Q: The target is the flagellar FliJ protein: MQSILRLREAAQEKALEQYGLSVRQRKAAEEHLRLKEAKIVEIEGAIRDTRSFLFDPQTQMAYSYGLIGAQADSDLAQAQVLQAKQEEQKAFNAFLEKKKEVDVFEKLRKRQVAEHFQESIKSEQKEAEDTFNARRK
The starting minibinder is: SDANEAAAEIMDELYEFVRRVEAAQAEGRRIDIDAVRRQLDRFQARLERVAALDADSPHNSLGKLAAINREWNEAFIEQLRRQ

Co-folded model of the target and the binder:
Amino acid sequence: MQSILRLREAAQEKALEQYGLSVRQRKAAEEHLRLKEAKIVEIEGAIRDTRSFLFDPQTQMAYSYGLIGAQADSDLAQAQVLQAKQEEQKAFNAFLEKKKEVDVFEKLRKRQVAEHFQESIKSEQKEAEDTFNARRK
Amino acid sequence: SDANEAAAEIMDELYEFVRRVEAAQAEGRRIDIDAVRRQLDRFQARLERVAALDADSPHNSLGKLAAINREWNEAFIEQLRRQ
């Protein structure tokens, strides 16, 4: 009986740990995305600062590849955030399932304890009645 | 990501075309400026179509690239005319 509760509580604790890891992974993915978006803004700023140089093919090519690359990096980072959010939701749902299992077991345990107490009270009442009846006699 | 790859291909082709025009100029050959403009316009139209497919991107980087490239194309044509 106690070992079954410990197994269910251990499963719940493991699920909570996995959920915590998934939250950290999602936050790391979001920070990575922020860094990639900052690079886009940086390149756009550089273009504004050097616009008088747009006649130079080599400079034009550098900015062009830079923007294309930075957007590609941002697109990939956005996909990684989506994936991390999906894994976080999955881990959270798994935790909720384990928590429900523990909660059900706790409710059953409380019912059994309450039933035992009522039986104990009835046994004490019957014993008192038996003692009273024997005295008459 | 498909739009980014398509844009990179267009820019590669454009750069190779520009290098050929510059090489012809360096060799002293006469440049048909109207033909160059027509080819740059074709590259620009392709780039704008790709950028339009990516318009939902938060930064609109391909749209901004297309606008910059249009300005560059005009500057390049003006440079050729001065020669």

A: All structures and binding outcomes here are computational predictions, not measurements.

Q: Are the binder mutations Ala3→Leu and Glu71→Leu, together, affinity-enhancing, affinity-reducing or affinity-neutral?

A: Affinity-enhancing, by prediction, so this mutant becomes the reference, the best design so far. The starting binder has no reliable placement on the target, and neither leucine touches it consistently, so contacts don't explain the gain.

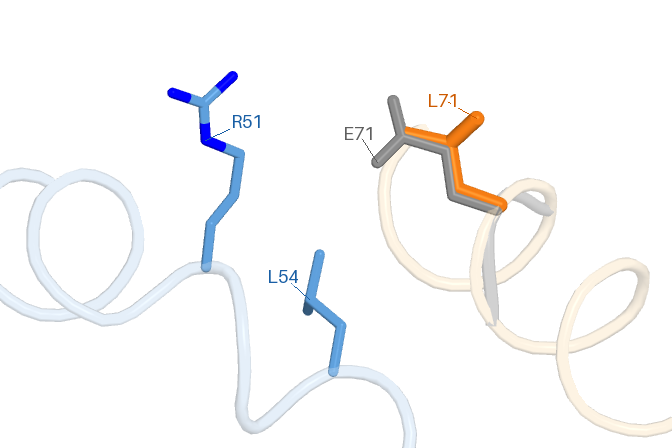
Glu71→Leu with target Arg51 and Leu54, showing the old side chain in gray, the new in orange and target residues in blue. Dashes in these pictures mark polar contacts in a single prediction; only those that persist from model to model count as bonds in the text.

Q: Is combining Ala8→Val, Ser61→Ala and Ile68→Ala harmful or helpful?

A: Very harmful, the prediction suggests; no convincing complex forms. In the reference, Ala8 rests against target Ile68, Ser61 hydrogen-bonds to target Gln71, and the binder's own Ile68 meets target Ile47. Crowding or lost contacts could be responsible, but no mutation is isolated.

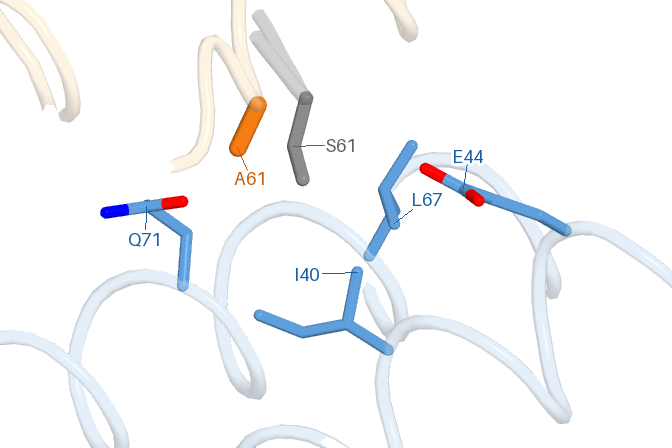
Ser61→Ala with target Ile40, Glu44, Leu67 and Gln71.

Q: Met11→Ala with Glu22→Tyr: keep or toss, binding-wise?

A: Toss; predicted binding worsens sharply, and the binder's placement becomes uncertain. Met11 lies against target Tyr65 in the reference, while Glu22 only grazes target Pro57. Alanine may be too short to replace methionine's packing.

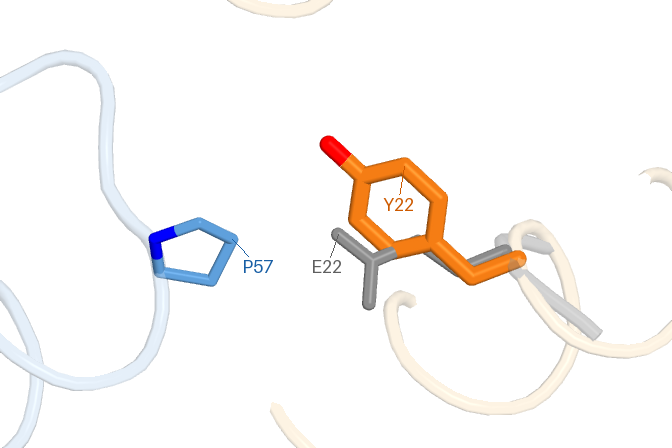
Glu22→Tyr overlaid on the reference pose, with target Pro57.

Q: How would you categorise Pro58→Leu with Ala75→Arg?

A: Strongly affinity-reducing in the prediction, with no dependable binding mode. The reference's Pro58 skims target Gln78, and Ala75 sits against target Phe55. Losing proline may loosen the binder's loop, or arginine may crowd that ring.

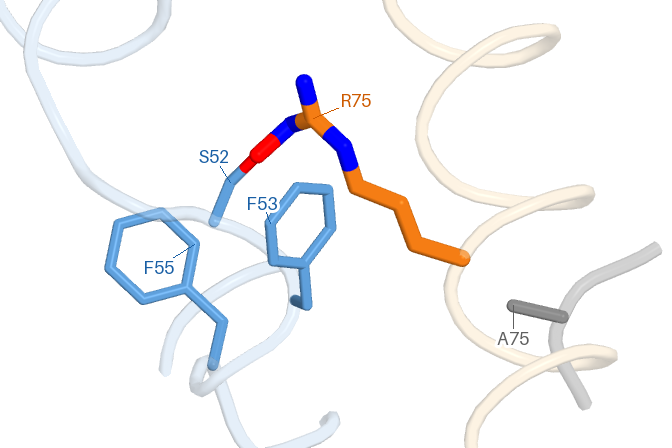
Ala75→Arg with target Ser52, Phe53 and Phe55.

Q: Do Ala7→Val and Tyr15→His help or harm?

A: They are expected to harm greatly, leaving the complex unresolved. In the reference's first helix, Ala7 meets target Ile68 and Tyr15 covers target Pro57 and Met61. Valine adds bulk and histidine offers less nonpolar surface; either could matter.

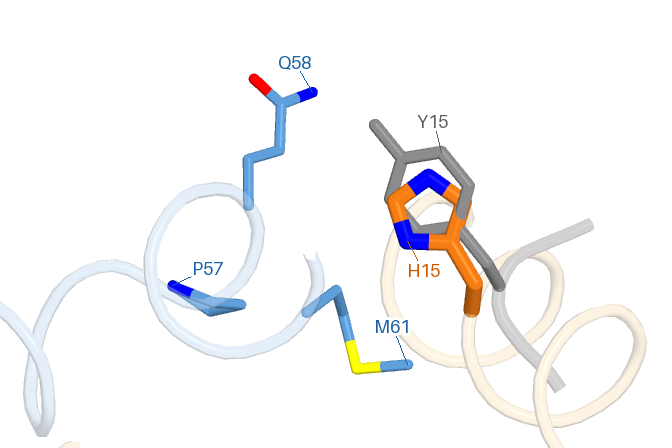
Tyr15→His with target Pro57, Gln58 and Met61.

Q: Met11→Ile, Tyr15→Phe and Lys64→Tyr: keep or toss?

A: Keep; modelled binding improves, making this the reference. Ile11 touches target Ser64 as well as Tyr65, and Phe15 adds target Gln60 to Pro57 and Met61. Binder position 64 trades a salt bridge with target Glu44 for a hydrogen bond to its backbone, and also reaches target Ile47. Broader packing plausibly helps, as may new hydrogen bonds elsewhere to target Gln71.

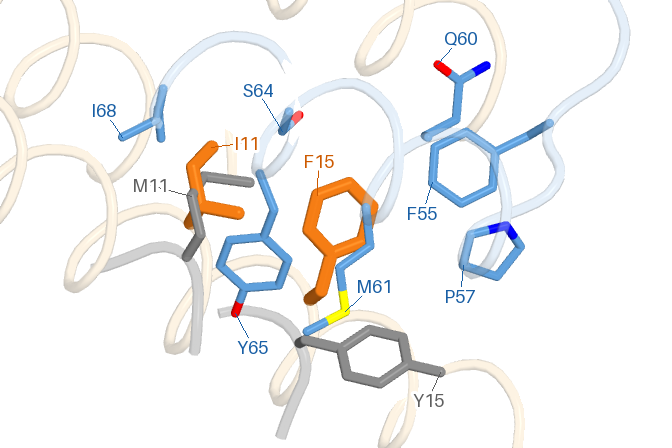
Tyr15→Phe and Met11→Ile with target Pro57, Gln60, Met61, Ser64 and Tyr65.

Q: What category fits Leu65→Phe, Ile68→Val and Phe76→Tyr?

A: Severely affinity-reducing, as computed, with no trustworthy placement. The reference's third helix sets Leu65 against target Ser64 and Ile68, its own Ile68 against target Ile47, and Phe76 against target Phe55. These hydrophobic fits may be sensitive to size or polarity.

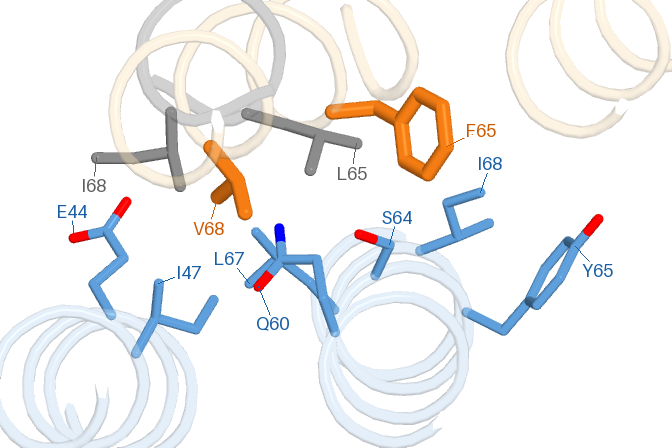
Leu65→Phe and Ile68→Val with target Ile47, Ser64, Leu67 and Ile68.

Q: Is Asp12→Arg with Phe15→Arg harmful or helpful?

A: Very harmful, apparently: no clear complex is predicted. In the reference, Asp12 hydrogen-bonds to target Tyr65, and Phe15 covers target Pro57, Gln60 and Met61. Long, positively charged side chains probably suit this largely nonpolar patch poorly.

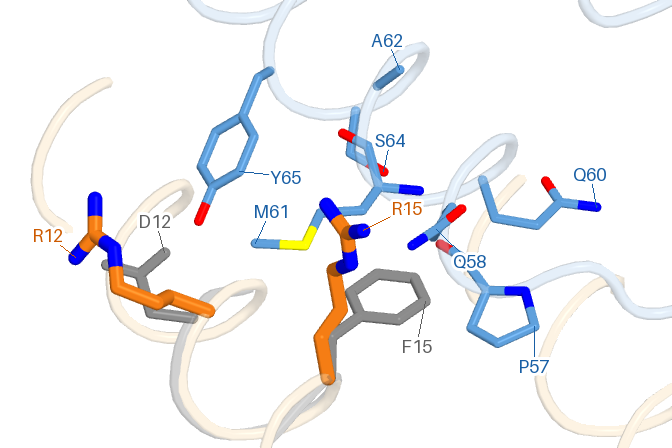
Phe15→Arg and Asp12→Arg overlaid on the reference pose, with target Pro57, Gln60, Met61 and Tyr65.

Q: Keep or toss Ile68→Ala, Trp72→Thr and Ala75→Arg?

A: Toss; predicted binding is far weaker, without a settled orientation. The reference's Ile68 contacts target Ile47, Trp72 lies against target Phe55 and Gln60, and Ala75 brushes target Ser52 and Phe53. Shrinking the large side chains likely removes useful packing, though arginine may share the blame.

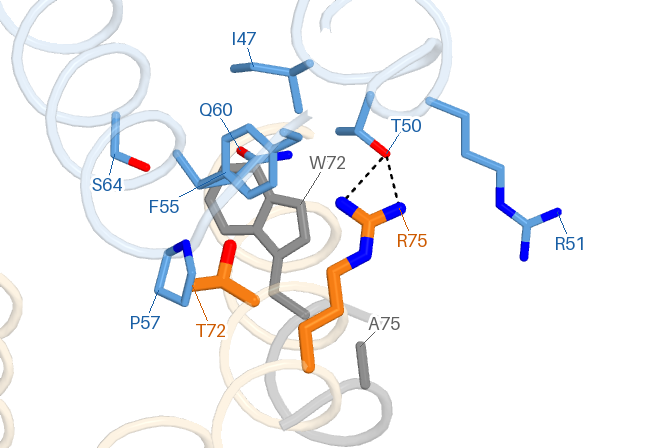
Trp72→Thr and Ala75→Arg with target Ile47, Arg51, Phe55 and Gln60.

Q: Does Ile11→Val with Ser57→Gln enhance affinity, reduce it or neither?

A: It greatly reduces predicted affinity, and the docking becomes unreliable. Valine shortens a side chain that meets target Ser64 and Tyr65, while glutamine lengthens one that hydrogen-bonds to target Gln71. Either could spoil the fit.

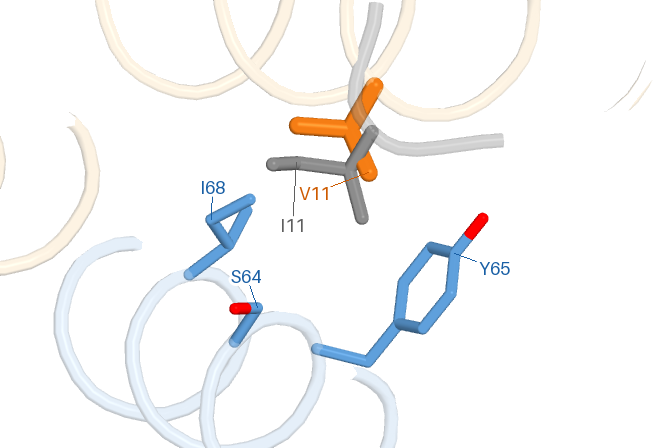
Ile11→Val with target Ser64, Tyr65 and Ile68.

Q: Are Ile11→Met and Asp54→Asn harmful or helpful?

A: Helpful, according to the prediction, and this becomes the reference. The restored Met11 keeps target Ser64 but loses Tyr65, and Asn54 only grazes target Gln71, to which aspartate hydrogen-bonds. Binder Ala8 gains contact with target Ile68 while other contacts disappear, so the reason is unclear.

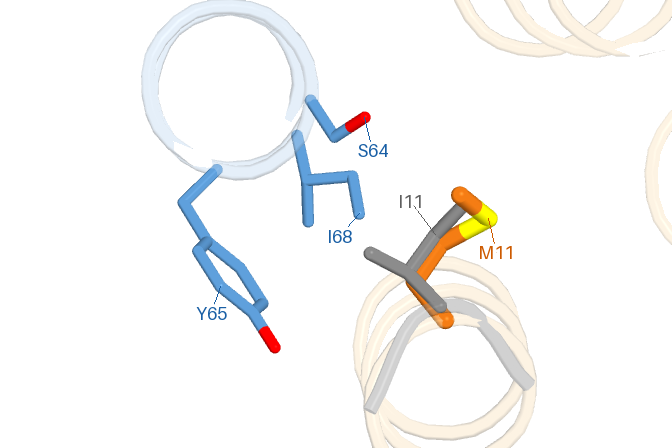
Ile11→Met with target Ser64, Tyr65 and Ile68.

Q: Tyr64→Arg with Ala75→Ser: keep or toss?

A: Toss; computed binding worsens. Arg64 forms a salt bridge with target Glu44 but gives up tyrosine's hydrogen bond to that backbone and its contact with target Ile47. Ser75 meets target Leu54, while binder Val18 and Phe76 leave target Phe55. Charge pairing seemingly cannot repay the lost packing.

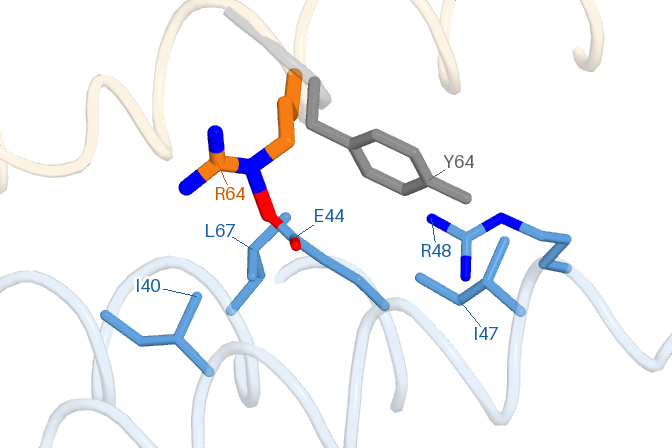
Tyr64→Arg with target Ile40, Glu44, Ile47 and Arg48.

Q: How do Ala7→Tyr and Ala8→Ile rate for affinity?

A: Strongly affinity-reducing, as modelled, with no credible bound arrangement. Both alanines nestle against target Ile68 in the reference, so larger side chains may push the helices apart.

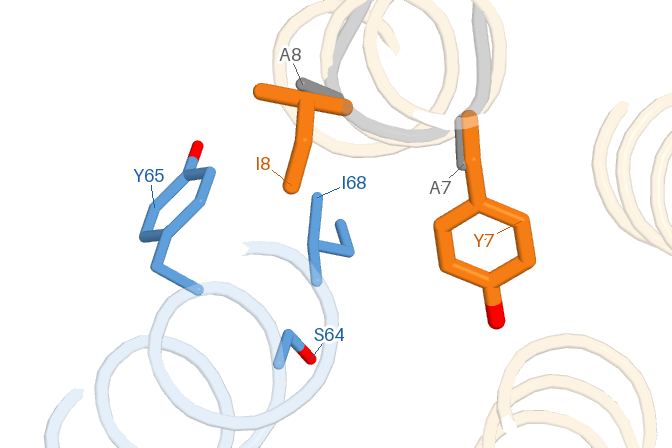
Ala8→Ile and Ala7→Tyr overlaid on the reference pose, with target Ser64, Tyr65 and Ile68.

Q: Does Ala7→Glu with Leu71→Ala harm or help?

A: It harms predicted binding badly, and the placement is uncertain. Glutamate would put charge and bulk beside the target's hydrophobic Ile68. Binder Leu71 has no consistent target contact, but losing it could matter indirectly.

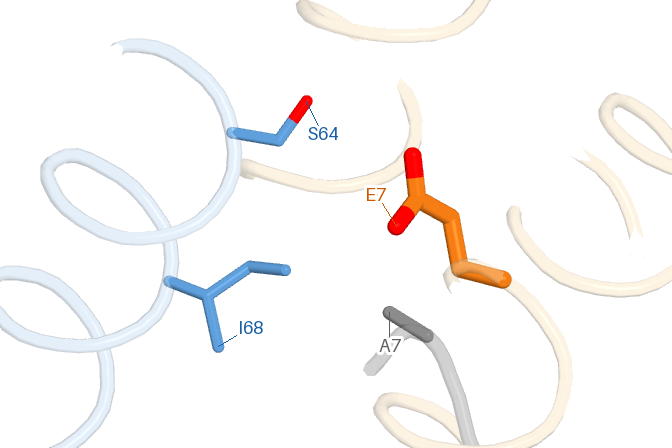
Ala7→Glu with target Ser64 and Ile68.

Q: His59→Gly with Ser61→Ala: keep or toss?

A: Keep; predicted binding improves, giving a new reference. Gly59 gives up histidine's packing against target Glu37 and its backbone hydrogen bond to target Gln71. Ala61 loses serine's side-chain bond to that glutamine, retains the backbone one and gains target Ile40. Binder Pro58 now meets target Leu33 and Glu37, and Ser57 bonds to target Asp75, suggesting the loop resettles. Ser61→Ala also appears in an earlier losing mutant, so context matters.

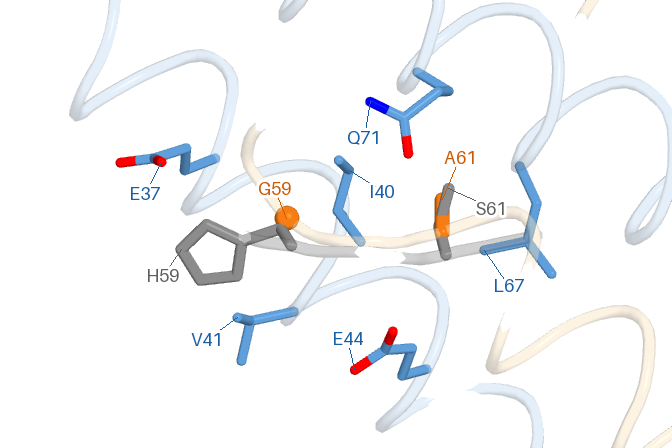
Ser61→Ala and His59→Gly with target Glu37, Ile40, Leu67 and Gln71.

Q: How would you classify Ser57→Lys with Leu65→Met?

A: Affinity-reducing, by prediction. Lys57 replaces serine's hydrogen bond to target Asp75 with a salt bridge, and Met65 keeps leucine's partners, target Ser64, Leu67 and Ile68. Binder Pro58 loses target Leu33 and its backbone bond to target Gln71, so a disturbed loop may be the cost.

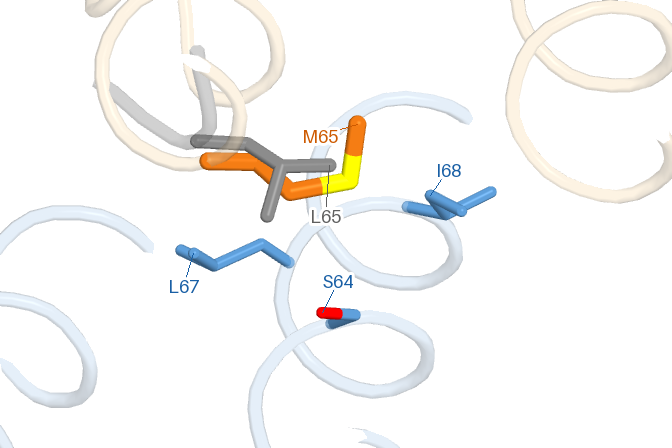
Leu65→Met with target Ser64, Leu67 and Ile68.

Q: Which design is best overall?

A: The one carrying Ala3→Leu, Tyr15→Phe, Asp54→Asn, His59→Gly, Ser61→Ala, Lys64→Tyr and Glu71→Leu. It is predicted to bind far better than the start, with a confidently modelled interface.

Its sequence is: SDLNEAAAEIMDELFEFVRRVEAAQAEGRRIDIDAVRRQLDRFQARLERVAALNADSPGNALGYLAAINRLWNEAFIEQLRRQ

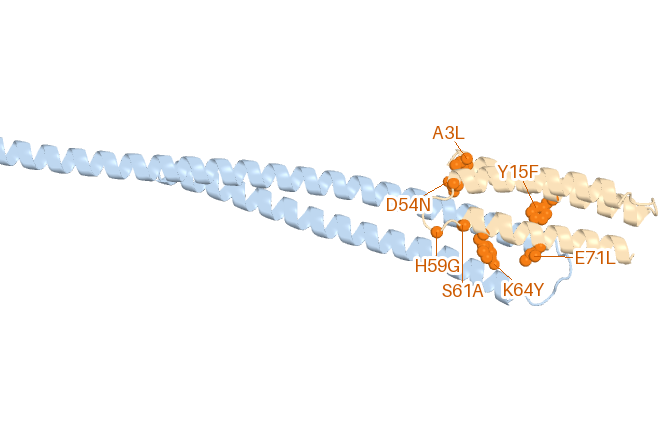
The final complex, with the target pale blue, the binder pale orange and side chains that differ from the start as orange spheres.

Q: What does this target want from a binder?

A: The predictions favor mostly hydrophobic packing from the binder's first and third helices. On the first, that means small Ala7 and Ala8 against target Ile68, a sizeable nonpolar residue at 11 by target Ser64, and Phe15 over target Gln60 and Met61, with Asp12 hydrogen-bonding to target Tyr65.

On the third, they favor Ala61 by target Ile40, Tyr64 across target Glu44 and Ile47, aliphatic Leu65 and Ile68 on target Leu67 and Ile47 respectively, Trp72 on target Gln60 and Tyr63, and Phe76 on target Phe55. The preceding loop does best with compact Ser57, Pro58 and Gly59, and hydrogen-bonds to target Gln71 and Asp75.

They disfavor bulk at binder positions 7 and 8, trimming the large hydrophobic residues, and positive charge at 12, 15, 57, 64 or 75, even where a salt bridge forms. Because every mutant combines mutations, these single-position preferences remain inferences.